Tuning an antibody Fv against an XRE family antidote protein

The target was a bacterial plasmid maintenance system antidote protein of the XRE family, possibly one domain of it: MPIPRHPGRVLVEDILEPLGVTQTAFASHLGWTFARLNEITNARRGITPDSALSLSEAIPGTTPEFWMDRQRDWDLHMARPSHATGTPFPFDPEKQAEHSIRAVVERWTAPDLRKD

The starting binder was an antibody Fv: VH: QVQLVQSGAEVKKPGSSVKVSCKASGGGFRLKAVSWVRQAPGQGLEWMGWILTQVGITNYAQKFQGRVIITADESSNTAYMELNSLKSEDTAVYYCAKFRDYSDYDSGGDSLLAFDIWGQGTMVTVSS VL: DIVLTQTPLSLPVSLGDQASISCRSSQSTVDSDGNSLLHWYLQKPGQSPKLLIYKASNRFSGVPDRFSGSGSGTDFTLKISRVEAEDLGVYFCSQLTPKFQYTFGAGTKLELK

Binder residues carry H: or L: for the heavy or light chain, target residues have no prefix, and numbering is sequential along each chain. All structures and binding effects here were computed, and none was measured.

The site centered on a helical stretch with acidic E13, D14 and E17 beside nonpolar I15, P18 and L19. From CDR-H2, H:W50 and H:L52 rested on L19, while H:V55 reached F66 and H:I57 reached the loop at G61. CDR-H3 met E17, L19 and G20, and L:F100 lay against L19 and V21.

Round 1 introduced H:Q54->R and L:D33->N, and computed binding went up, making this the baseline. The glutamine had simply leaned on D14, whereas the arginine added a salt bridge to it, despite the nearby positive charge of R5. Position L:33 made no lasting contact in either form, so the new ion pair probably explained the gain.

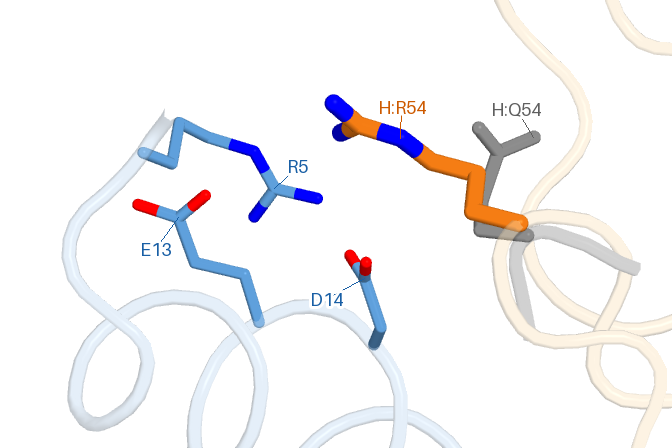
H:Q54->R beside R5, E13 and D14, with the old side chain gray, the new one orange and target residues blue. In every panel, a dashed line is a polar contact in that particular model; a bond that most other predictions lack is treated as absent in the text.

Round 2 combined H:L52->A, H:I57->V, H:F99->L and H:Y102->D, and was strongly disfavored by the calculation. In the baseline, H:L52 covered I15, P18 and L19, H:I57 also touched I15, and H:Y102 lay on E17. The variant could not be placed reliably. Lost nonpolar surface and an acid near E17 were both plausible causes.

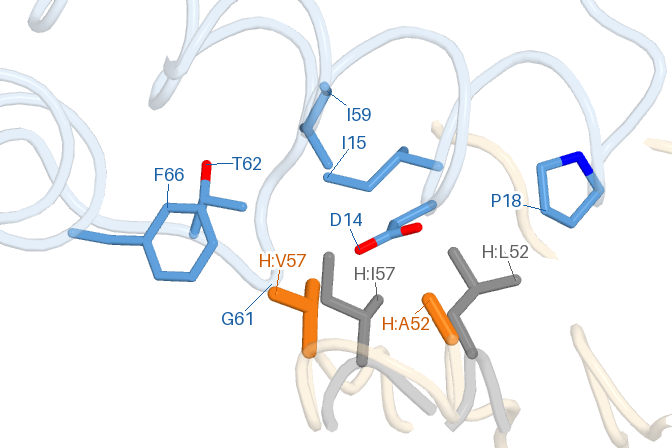
H:I57->V and H:L52->A with I15, P18, G61 and T62.

In round 3, H:A33->R, H:R54->Y, H:F99->L and H:Y102->K sent computed binding far down. No dependable bound structure emerged. Tyrosine could not keep the D14 salt bridge, and arginine may have been too bulky where H:A33 had grazed P18.

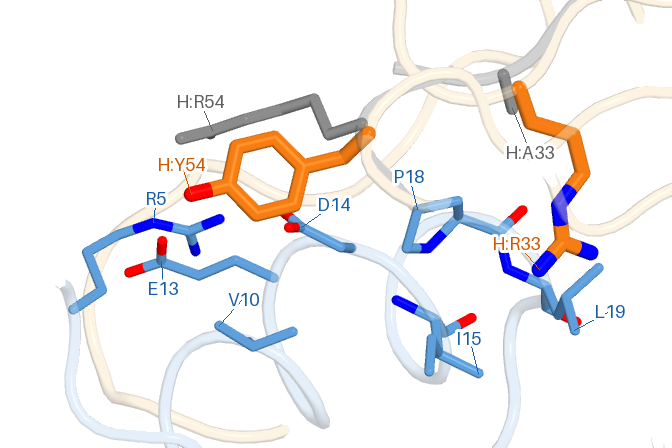
H:R54->Y and H:A33->R, overlaid on the baseline pose, near D14 and P18.

Round 4, with H:L52->Y, H:R54->H, H:Y102->N and H:S103->H, greatly underperformed in silico. Its position on the target was uncertain. A rigid ring may have fitted poorly in the leucine's place against I15, P18 and L19, and mostly neutral histidine would be a weaker partner for D14.

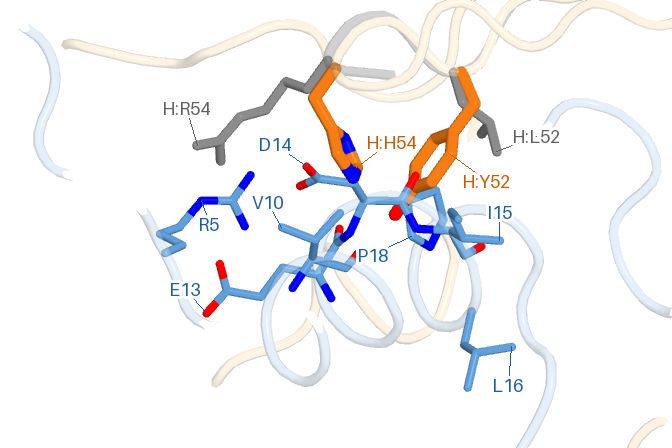
H:L52->Y and H:R54->H, overlaid on the baseline pose, near D14, I15 and P18.

Round 5 brought H:A33->V, H:R54->Y, H:I57->Q and H:Y102->R, a set computed to be highly unfavorable. It removed the charge facing D14 and made a residue that had touched I15 polar. Without a trustworthy model of the complex, no single change could be blamed.

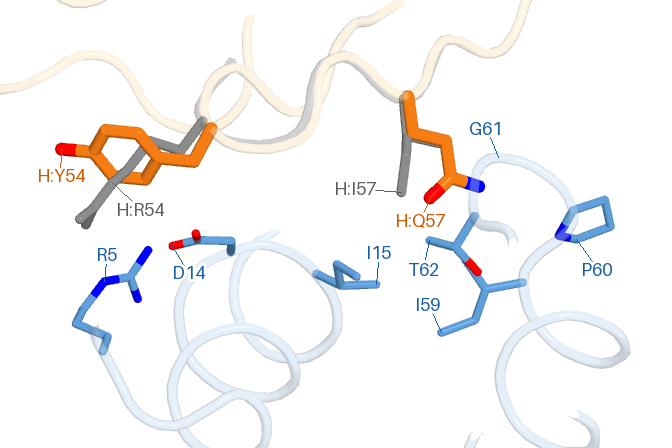
H:R54->Y and H:I57->Q, overlaid on the baseline pose, near D14, I15 and G61.

With H:W50->E, H:L52->Q, H:S103->L and H:S111->T in round 6, computed binding fell steeply. Again no convincing arrangement was found. H:W50 and H:L52 had both covered L19, and charged or polar replacements probably suited that greasy side chain poorly. The hydrogen bonds from H:S111 to the backbone of E17 and G20 may also have suffered.

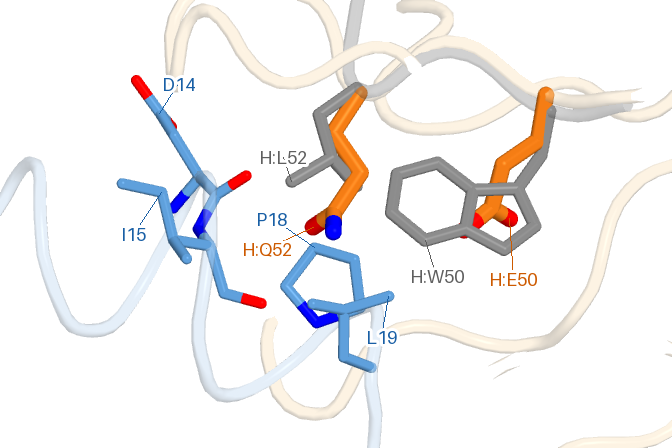
H:L52->Q and H:W50->E, overlaid on the baseline pose, near I15, P18 and L19.

Round 7 paired L:S32->N with L:F100->P and was disfavored by the calculation. The asparagine settled against A25, which the serine had only brushed, but proline gave up the ring's contacts with L19 and V21. That loss probably outweighed the added contact.

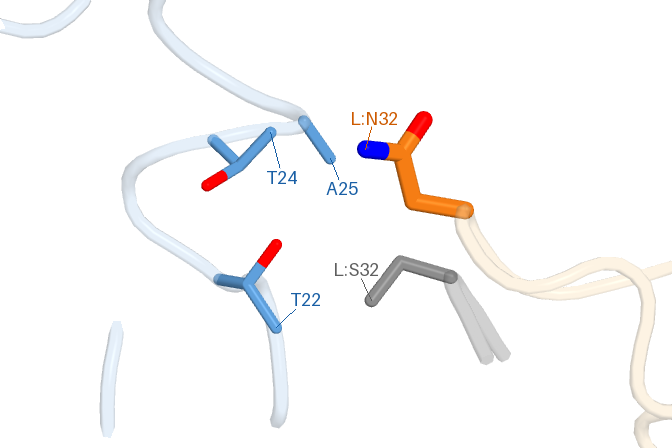
L:S32->N beside T22, T24 and A25.

In round 8, H:I57->L and H:S103->R left computed binding about level, and the baseline stayed. Leucine kept G61 while trading I15 and T62 for I59, apparently an even exchange. Position H:103 had no stable contact before or after.

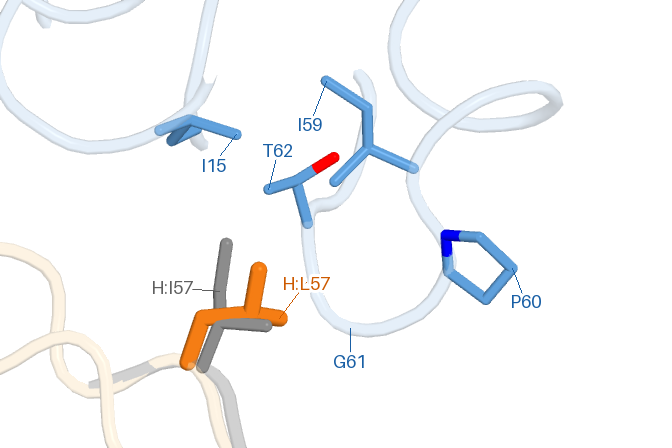
H:I57->L with I15, I59, G61 and T62.

Round 9 tried H:L52->M and H:D104->K, which underperformed in silico by a wide margin. The variant had no reliable placement. H:D104 had not engaged the target, which cast suspicion on swapping branched leucine for flexible methionine over I15, P18 and L19. However, the charge reversal could also have disturbed CDR-H3.

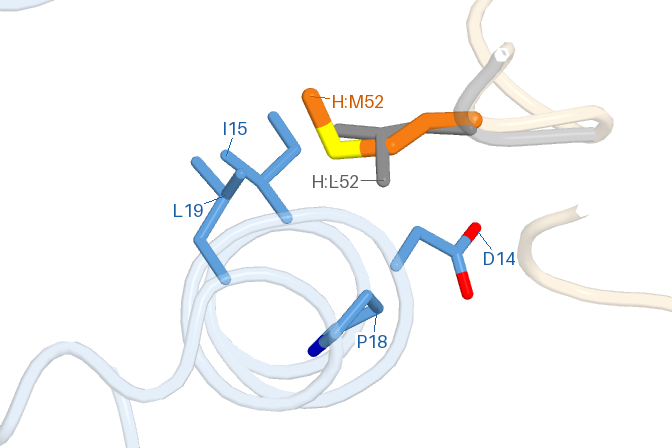
H:L52->M with I15, P18 and L19.

Round 10 made H:K32->R and L:K99->Y, which the calculation favored, and both entered the baseline. H:K32 had only skimmed E13 and P18. The arginine hydrogen-bonded to the E13 backbone, formed a salt bridge with E17 and rested on P18. Its broad guanidinium group can serve several partners at once and was the likely source of the gain, since L:99 held no lasting contact either way.

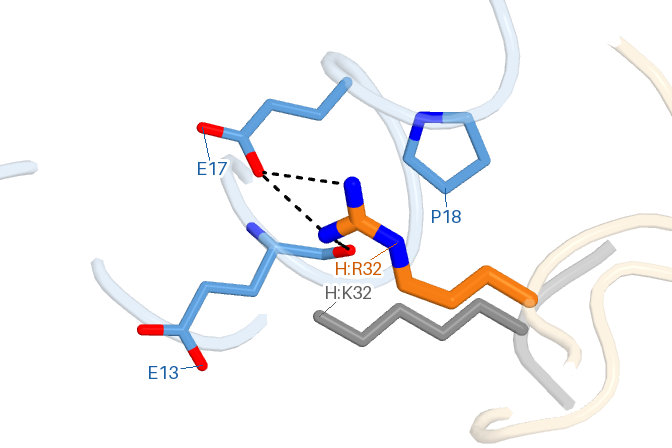
H:K32->R beside E13, E17 and P18.

After H:V55->I and H:I57->V in round 11, computed binding went down. The larger H:I55 gained I15, while the smaller H:V57 lost it and picked up T62. The binder also shifted, gaining contacts with E17, P18 and L19 but losing the packing of H:S111 against G20. These mixed effects did not clearly explain the decline.

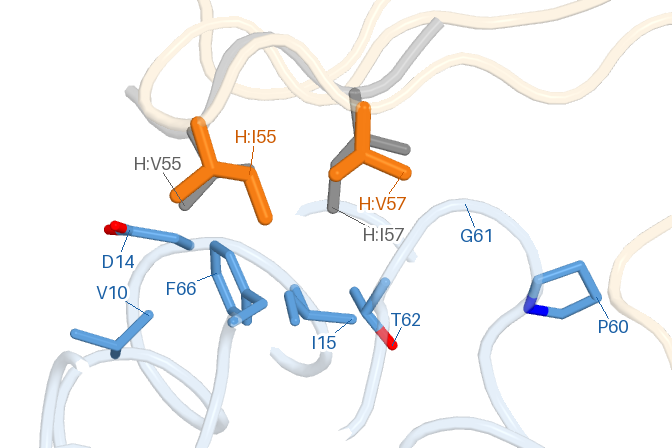
H:V55->I and H:I57->V with D14, I15, G61, T62 and F66.

The round 12 changes, H:R32->S and H:V55->A, were computed to be very unfavorable. Serine lost the arginine's hold on E13, E17 and P18, and alanine scarcely reached D14 and F66, where valine had sat. New contacts elsewhere, including a salt bridge from H:R54 to E13, evidently did not make up for the shorter side chains.

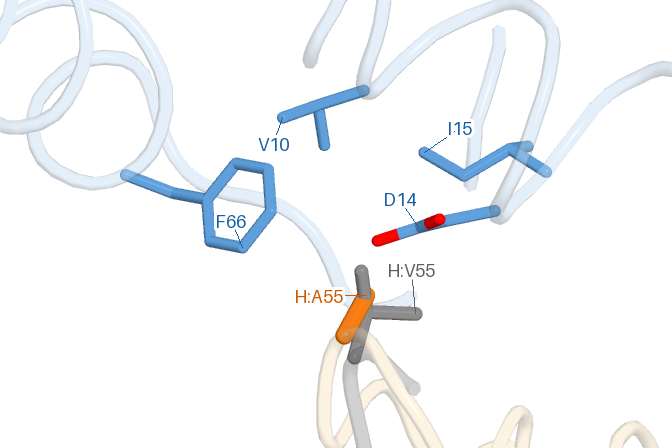
H:V55->A with D14, I15 and F66.

Round 13 combined H:A33->Q, H:V55->I, H:Y102->R and H:L113->Q, outperformed the baseline in silico, and replaced it. H:Q33 lay more fully against P18 than alanine had. H:Q113 exchanged nonpolar contact with L19 for a hydrogen bond to its backbone and contact with G20, while H:F99 now touched L19. H:I55 kept D14 and traded F66 for I15, which H:I57 released. H:R102 lost the tyrosine's contact with E17. The glutamines were plausible contributors, but no change was tested alone.

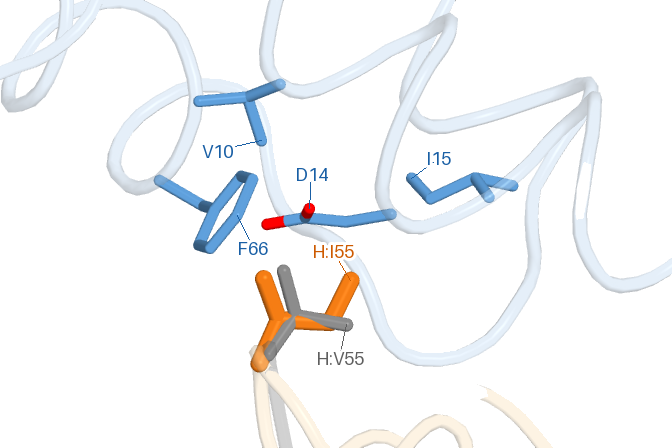
H:V55->I with V10, D14, I15 and F66.

In round 14, H:Q33->A and H:R54->T lowered computed binding. Alanine still touched P18, while threonine replaced the D14 salt bridge with a hydrogen bond. A neutral partner probably served this acid less well, although the smaller side chain at H:33 may have mattered too.

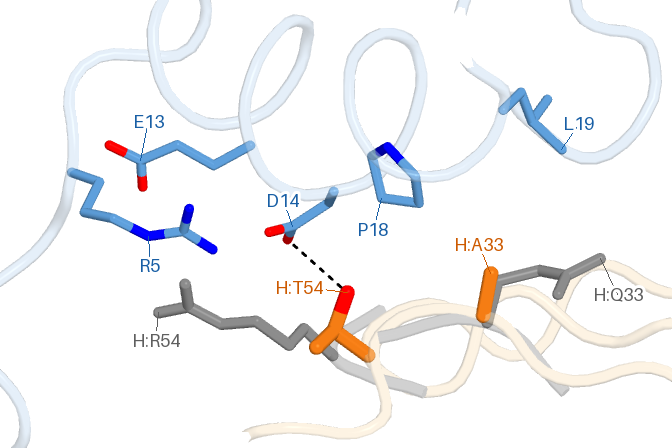
H:R54->T and H:Q33->A with R5, D14 and P18.

Round 15 applied H:Q33->A, H:R54->V, H:Q113->K and L:T97->D, and the calculation disfavored it heavily. Valine touched D14 without pairing with its charge, and lysine lost both the L19 backbone bond and G20. H:A33 still met P18, and L:97 remained without a stable partner. Losing both polar anchors may explain the size of the drop.

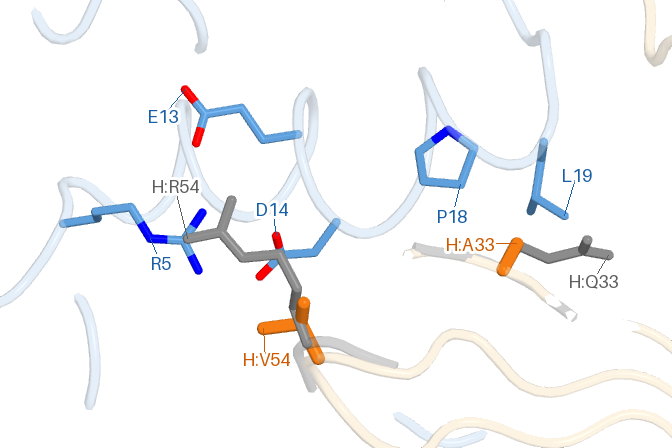
H:R54->V and H:Q33->A with D14, P18 and L19.

The best design came from round 13 and far outperformed the start in silico, with a moderately confident predicted interface. It carried H:K32->R, H:A33->Q, H:Q54->R, H:V55->I, H:Y102->R, H:L113->Q, L:D33->N and L:K99->Y.

Its sequence was: VH: QVQLVQSGAEVKKPGSSVKVSCKASGGGFRLRQVSWVRQAPGQGLEWMGWILTRIGITNYAQKFQGRVIITADESSNTAYMELNSLKSEDTAVYYCAKFRDRSDYDSGGDSLQAFDIWGQGTMVTVSS VL: DIVLTQTPLSLPVSLGDQASISCRSSQSTVDSNGNSLLHWYLQKPGQSPKLLIYKASNRFSGVPDRFSGSGSGTDFTLKISRVEAEDLGVYFCSQLTPYFQYTFGAGTKLELK

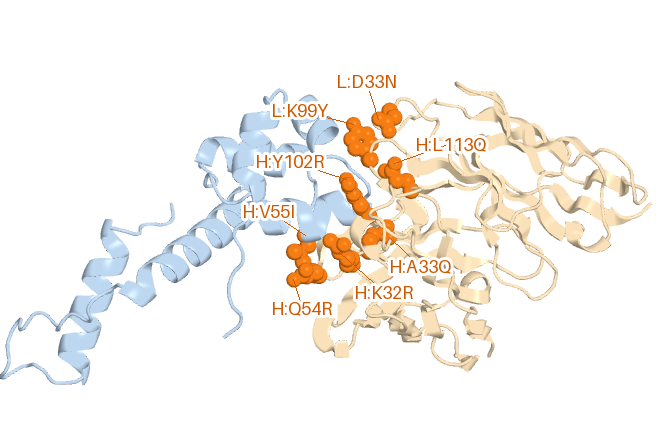
The final complex, with the target pale blue, the binder pale orange and side chains that differ from the start as orange spheres.

For this target, the predictions favored a nonpolar core over I15, P18 and L19, supplied by H:W50, H:L52, H:I55, H:F99 and L:F100. Around it they favored arginines at H:32 and H:54, paired with E17 and D14. Less certainly, they favored glutamines at H:33, against P18, and H:113, bonded to the L19 backbone. Position H:57 appeared to accept isoleucine or leucine. Although the changes always came in groups, the calculations argued against replacing H:L52, putting charge into the core, removing the L:F100 ring, cutting H:55 down to alanine, or giving up either salt bridge.